A site made of aromatic rings, glycines and small hydrophobic side chains, edged with amides and acids, poses a double chemical problem: a binder has to cover a greasy, uneven surface while finding partners for the polar groups around it. Our example is a largely helical site on a DUF7660 domain-containing protein from Nonomuraea glycinis, and our binder is a nanobody. Every structure and binding outcome here is computed, not measured.

The target's sequence: MDLVTDTERIVTREDLANFVAALAAAADSPEVDEWENNNLPRFLDGLSGWLYGMRGYFVNQGLNEPEQPSWKLVGEMLAAATLYE

The starting nanobody: QVQLVESGGGPVEAGGSLRLSCAASGRGSRFFYMAWFRQAPGKEREFLSVLFRLSGRTSIADSVKGRFTMSRDPAKITVYLQMNGLKPEDTAVYYCAAIKDPFSADVPDPDEYDDWGQGTQVTVSS

In silico complex, binder last:
Amino acid sequence: MDLVTDTERIVTREDLANFVAALAAAADSPEVDEWENNNLPRFLDGLSGWLYGMRGYFVNQGLNEPEQPSWKLVGEMLAAATLYE
Amino acid sequence: QVQLVESGGGPVEAGGSLRLSCAASGRGSRFFYMAWFRQAPGKEREFLSVLFRLSGRTSIADSVKGRFTMSRDPAKITVYLQMNGLKPEDTAVYYCAAIKDPFSADVPDPDEYDDWGQGTQVTVSS
Repeated sequence: MDLVTDTERIVTREDLANFVAALAAAADSPEVDEWENNNLPRFLDGLSGWLYGMRGYFVNQGLNEPEQPSWKLVGEMLAAATLYE
Repeated sequence: QVQLVESGGGPVEAGGSLRLSCAASGRGSRFFYMAWFRQAPGKEREFLSVLFRLSGRTSIADSVKGRFTMSRDPAKITVYLQMNGLKPEDTAVYYCAAIKDPFSADVPDPDEYDDWGQGTQVTVSS
């Protein structure tokens, strides 16, 4: 399963909670070795870097950055935090 | 490093259809964009389409709009290029490529892409 694509299904807060639970399970398994950011400091650094630059993510799709994050966008930023360096 | 493997190319008659696949393999995929390019003999690589991995959105070049469609398998890191109404001028080596930097502004520029597949040949006979 590709956790990054699982964010497509997030609509509600409960969907986000289920997604975050899946991330936690992956973090507690051998799967975590596939993450670029596989410890708390690196994960938070990745999340911070994503938040600083994420307007580019919207612009590259021809979209405006939303004023407030949806539950889906929160899931997307958490998924990105596992990978973004 | 991501390894990208294209498949599904081959000979096809004009007006026909092909579906290309690109699978990411190797250690964890760290790309945010995956794109299709093609290169005809004696020409530069031409941008065809891109998928934005987090959103699942796609964009397609005007030159193939209406004939080519990009999609992905939601269960795996695999993208597809559905090619319909093929013409002899579509004859080329088709490449899958990926960008790790989600904030790159120049998605059609092949120099922005970090990883490339080996390519798959599509030959359209008249």

Numbering runs sequentially along each chain and follows no antibody scheme. At the outset, the binder's Phe32, Leu54, Pro102 and Phe103 gather around the target's Trp50, with polar contacts further out. Each round modifies the running best, and substitutions are kept only if the prediction improves.

We begin in CDR2 with R53H and L54S, which probably leave the binder holding the target far less tightly. The binder's Arg53 pairs with the target's Asp2 and leans on Val4, while Leu54 nestles among the target's Val4, Trp50, Tyr57 and Ala80. The variant cannot be placed reliably. Losing a charge pair and losing hydrophobic cover could both contribute.

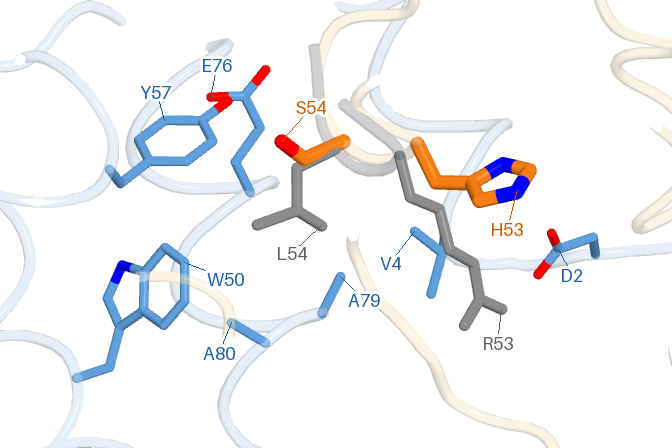
L54S and R53H laid onto the earlier design's pose near the target's Asp2, Val4, Trp50 and Tyr57, with old side chains gray, new ones orange and target residues blue. Throughout, dashed lines are the polar contacts of just the one model drawn; the text goes by what most predictions agree on, which may be fewer bonds.

R30G in CDR1, compared with the running best, is predicted to preserve affinity. The arginine's salt bridge to the target's Glu36 goes, and glycine only grazes Glu36 and Leu83. Elsewhere, the binder's Ala75 gains a backbone hydrogen bond to the target's Asp2, while its Tyr33 stops packing against Asn60. The bridge seems dispensable, but a tie leaves the running best in place.

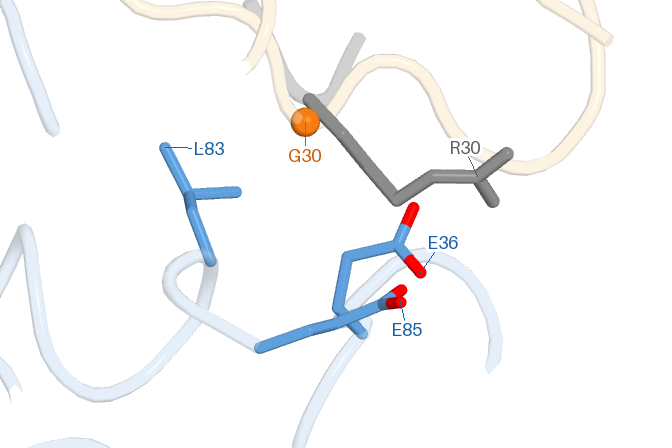
R30G beside the target's Glu36, Leu83 and Glu85.

For F103Y with S104R in CDR3, the computed effect on binding is strongly unfavorable. The binder's Phe103 lies across the target's Trp50, Gly53, Met54, Gly56, Tyr57 and Tyr84, and its Ser104 makes a backbone hydrogen bond to Asn60. No credible complex emerges, and we cannot tell the cost of the added hydroxyl from that of the long, charged arginine.

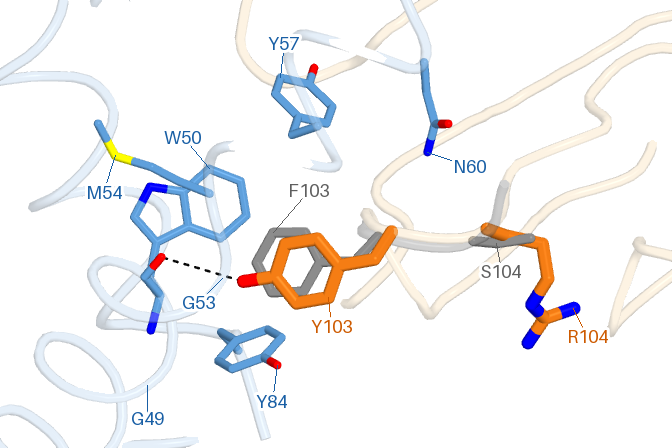
F103Y and S104R near the target's Trp50, Gly53, Tyr57 and Asn60.

L54W probably weakens binding a great deal, and it yields no dependable pose. This substitution comes alone, so hydrophobicity is evidently not enough here. The space leucine occupies between the target's Val4 and Trp50 may be too tight for an indole.

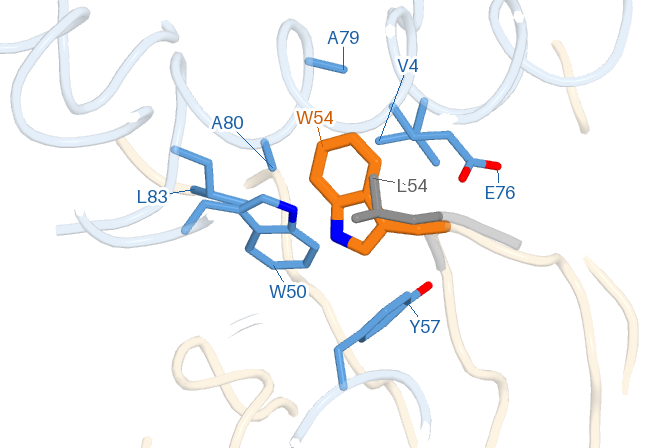
L54W among the target's Val4, Trp50, Tyr57 and Ala80.

R53Q with L54F is predicted to reduce affinity. Glutamine still rests on the target's Val4 but gives up the salt bridge to Asp2. Phenylalanine keeps Val4, Tyr57 and Ala80, adds Ala79 and a backbone hydrogen bond to Tyr57, and loses Trp50. So a ring can be accommodated, though either the altered packing or the missing charge might explain the decline.

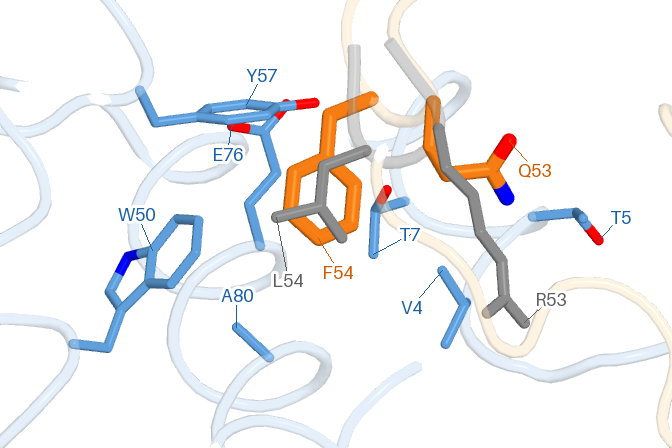
L54F and R53Q near the target's Val4, Trp50, Tyr57 and Ala80.

Pair L54F with F103Y, and the expected effect is severely unfavorable. Both positions normally touch the target's Trp50 and Tyr57, and with both enlarged, the binder finds no convincing placement. Since L54F retained a pose in the previous round, suspicion falls on the tyrosine, without proof.

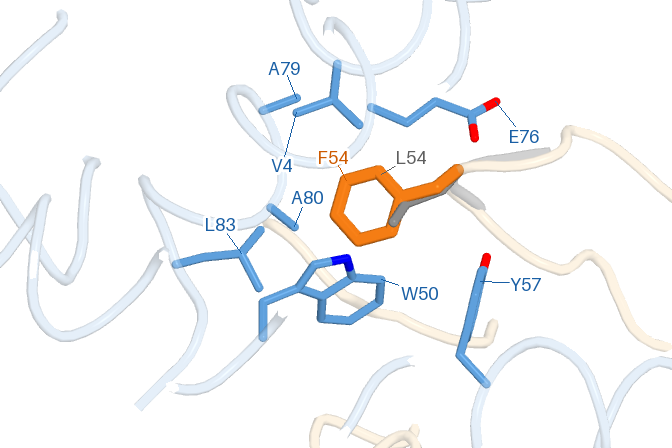
L54F beside the target's Val4, Trp50, Tyr57 and Ala80.

G56N and F103S probably leave the binder gripping much less tightly. The binder's Gly56, in CDR2, only brushes the target's Glu8, whereas Phe103 covers a broad patch that serine is too small and polar to fill. That is the likelier reason no firm pose appears, although replacing a glycine can also strain a loop.

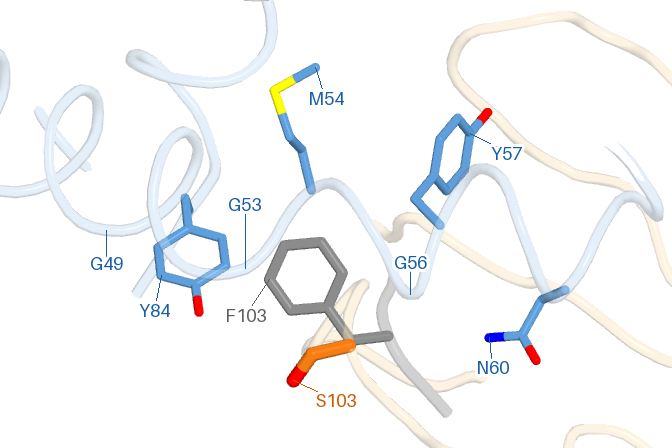
F103S facing the target's Gly53, Met54, Tyr57 and Tyr84.

R27H with F103E is predicted to cut affinity sharply, and the binding geometry is uncertain. The binder's Arg27, in CDR1, scarcely reaches the target's Asp33. Glutamate at 103 is the stronger suspect, since it would put a charge against a largely nonpolar surface, where shedding water is costly.

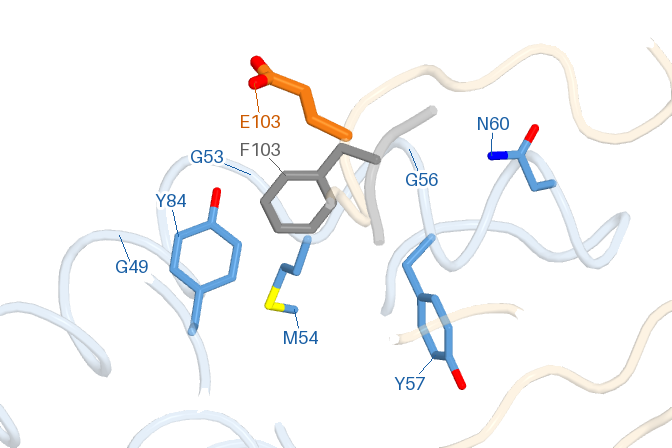
F103E facing the target's Gly53, Met54, Tyr57 and Tyr84.

The modelled effect of F32G with P102V is heavily unfavorable. The binder's Phe32, in CDR1, covers the target's Trp50, Ala80, Leu83 and Tyr84. Its Pro102, in CDR3, shares Trp50 and Tyr84 and hydrogen-bonds through its backbone to Asn60. We remove both an aromatic surface and a backbone constraint, and either could account for the lack of a reliable pose.

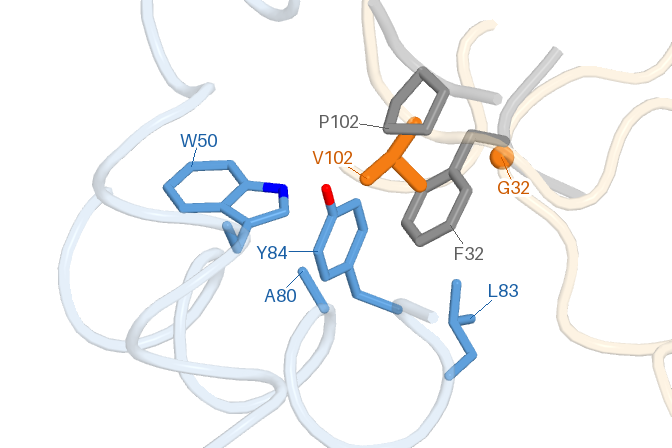
P102V and F32G near the target's Trp50, Ala80, Leu83 and Tyr84.

L54Y probably makes binding far weaker. Leucine's contacts with the target's Val4, Trp50, Tyr57 and Ala80 give way to no well-defined arrangement. As with tryptophan, a large ring carrying a polar group seems a poor match for this hollow.

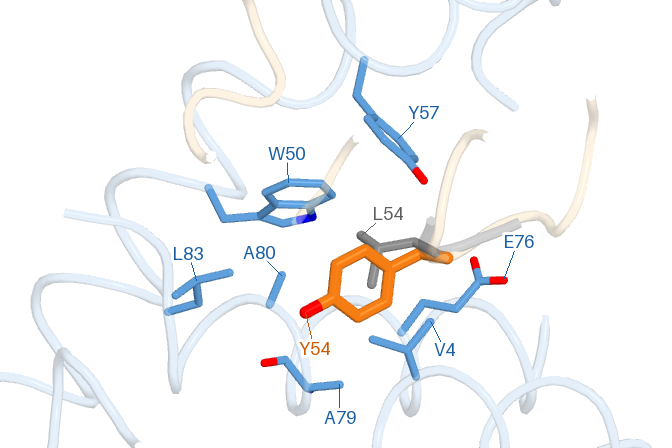
L54Y among the target's Val4, Trp50, Tyr57 and Ala80.

L54I, compared with the running best, is predicted to enhance affinity. Isoleucine keeps all of leucine's partners, adds packing against the target's Glu76, and makes a backbone hydrogen bond to Tyr57. The volume is unchanged, so moving the branch closer to the backbone presumably improves the fit. The running best now carries Ile54.

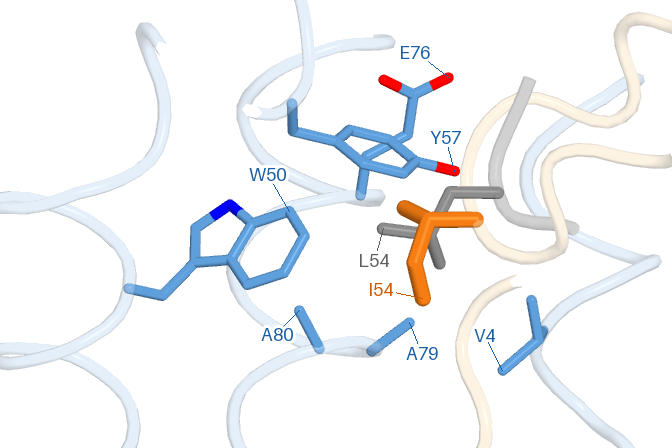
L54I among the target's Val4, Trp50, Tyr57, Glu76 and Ala80.

For R30V with P102L, the computed effect is very unfavorable, with no trustworthy pose. In the running best, Arg30 pairs with the target's Glu36 and Glu85, and Pro102 sits against Trp50 and Tyr84. Because the arginine was expendable earlier, the proline is the likelier loss, though valine at 30 may bring its own trouble.

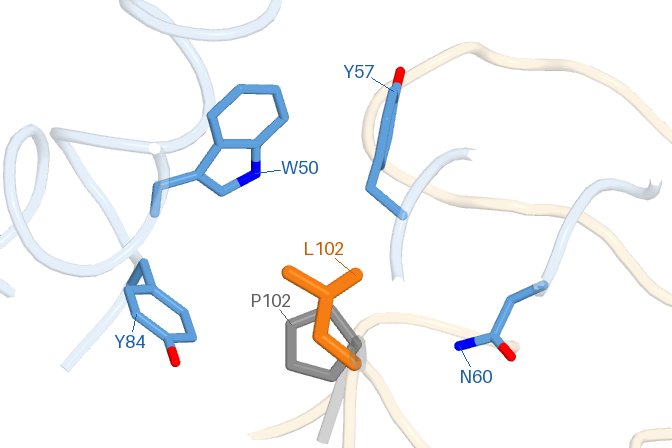
P102L near the target's Trp50, Tyr57, Asn60 and Tyr84.

S55A with P102L probably loosens binding greatly too, and again the complex is unresolved. The binder's Ser55, in CDR2, hydrogen-bonds to the target's Gln61 and has a backbone-mediated bond with Tyr57. Alanine removes its hydroxyl. Still, every variant lacking Pro102 has fared badly, suggesting that proline shapes CDR3 for this surface, though it is never replaced alone.

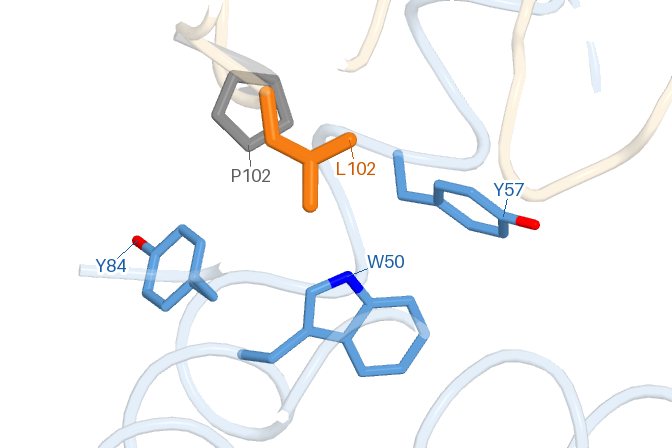
P102L beside the target's Trp50, Tyr57 and Tyr84.

S29V with F103L is predicted to lower affinity. Position 29, in CDR1, skims the target's Leu83 with either side chain, and valine also grazes Glu34. Leucine at 103 holds on to the target's Trp50, Gly53, Tyr57 and Tyr84 but lets go of Met54 and Gly56. The binder's Tyr33 and Phe52 also slip off Tyr57. Leucine may be an incomplete substitute for a flat ring.

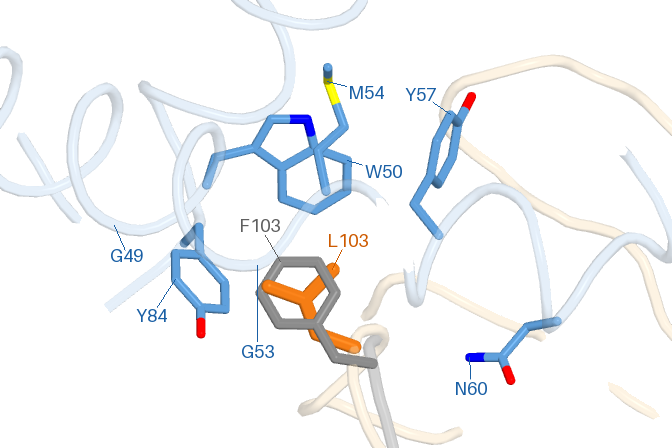
F103L near the target's Trp50, Gly53, Met54 and Tyr57.

For S55P with I99R, the expected effect is favorable. Proline trades serine's hydrogen bonds for packing against the target's Thr7 and Glu8. In CDR3, Ile99 has no steady target contact, and arginine only just reaches Asn60. The binder's Phe32 gains contact with Tyr57 and its Val107 with Asn60, while Ile54 exchanges Trp50 for Ala79. Proline may stiffen CDR2 usefully, but the credit cannot be divided. Both substitutions join the running best.

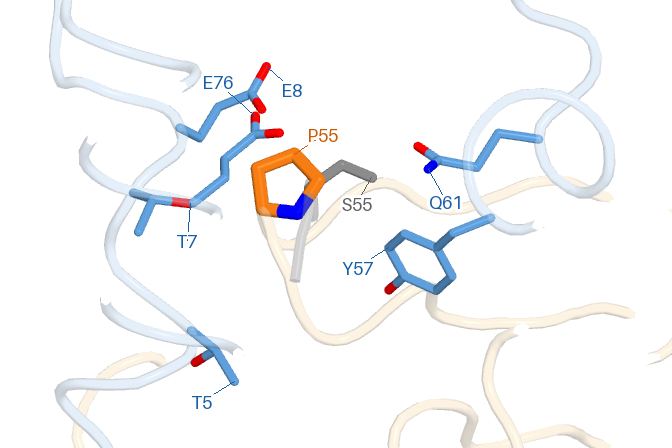
S55P near the target's Thr7, Glu8, Tyr57 and Gln61.

F103Y on its own probably leaves the binder far weaker, with no secure placement. This isolates the hydroxyl. Phenylalanine lies against the target's Trp50, Gly53, Met54, Tyr57 and Tyr84, and that patch apparently offers an extra oxygen too little room or no suitable partner.

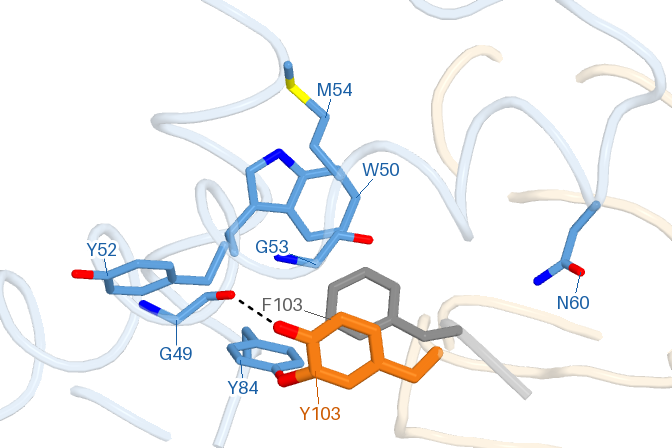
F103Y near the target's Trp50, Gly53, Met54 and Tyr84.

S29R with R30G is predicted to raise affinity. The outgoing Arg30 forms a salt bridge with the target's Glu36 and hydrogen-bonds to the backbone of Asp33, Glu34 and Trp35. Afterwards, both Arg29 and Gly30 make backbone hydrogen bonds to Glu36. Glycine may let CDR1 settle there, although the contacts alone hardly explain the gain. R30G by itself was neutral in an earlier background, so we credit the pair and keep both.

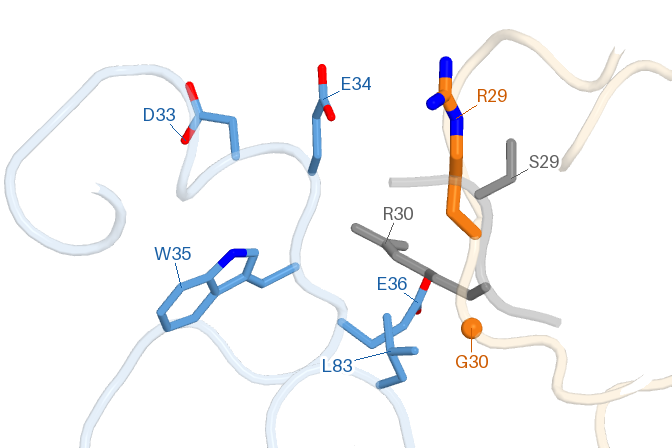
R30G and S29R beside the target's Asp33, Glu34, Trp35 and Glu36.

For F103L alone, the modelled effect is strongly unfavorable. Of phenylalanine's partners, leucine retains only the target's Gly53. The binder's Ser104 and Val107 both lose Asn60, and a new salt bridge from its Arg29 to Glu34 does not compensate. The drop is steeper than when leucine came with S29V in an earlier background, but both results suggest that the ring helps seat CDR3.

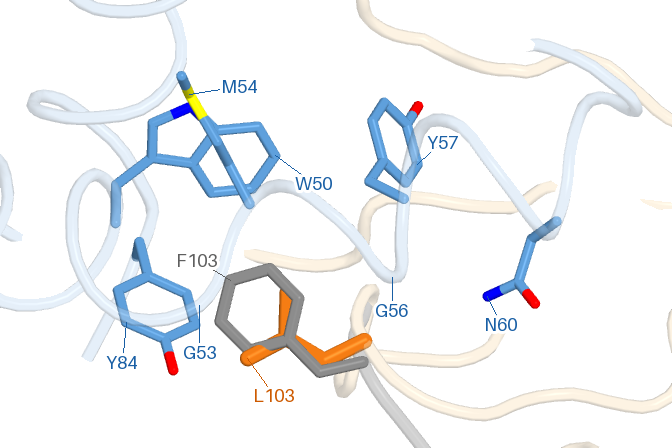
F103L near the target's Trp50, Gly53, Tyr57 and Asn60.

The best design overall therefore carries S29R, R30G, L54I, S55P and I99R. It has a confidently modelled interface and is predicted to bind far better than the starting nanobody.

Its sequence: QVQLVESGGGPVEAGGSLRLSCAASGRGRGFFYMAWFRQAPGKEREFLSVLFRIPGRTSIADSVKGRFTMSRDPAKITVYLQMNGLKPEDTAVYYCAARKDPFSADVPDPDEYDDWGQGTQVTVSS

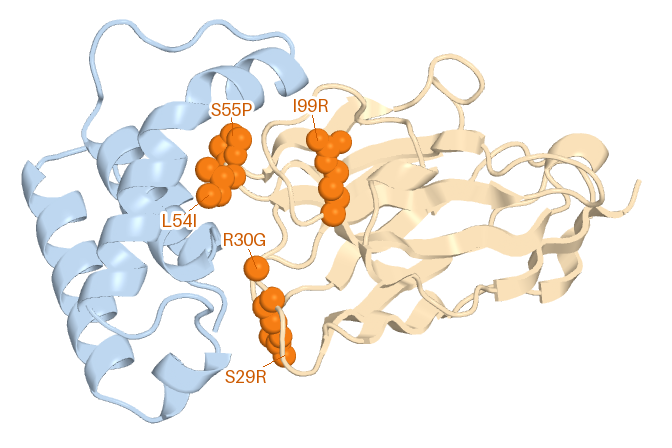
The whole final complex, with the target pale blue, the binder pale orange and side chains that differ from the start as orange spheres.

So what does this target want? The predictions favor closely fitted nonpolar side chains around its Trp50, Tyr57 and Tyr84. In the binder, that means phenylalanine at 103, where even tyrosine or leucine is costly, and isoleucine at 54, which also reaches the target's Val4 and Ala80. Phe32 and Pro102 look worth keeping, though they were changed only alongside other residues.

At the rim, the favored design pairs the binder's Arg53 and framework Arg72 with the target's Asp2 and Glu8. It hydrogen-bonds to the target's Asn60 through Tyr33 and the CDR3 backbone, to Gln61 through Arg57, and to Glu36 through backbone bonds from Arg29 and Gly30. Pro55 and Arg99 are favored as a pair. The predictions argue against large rings at binder position 54, small or polar side chains in the hydrophobic center, and holding on to an outlying salt bridge for its own sake.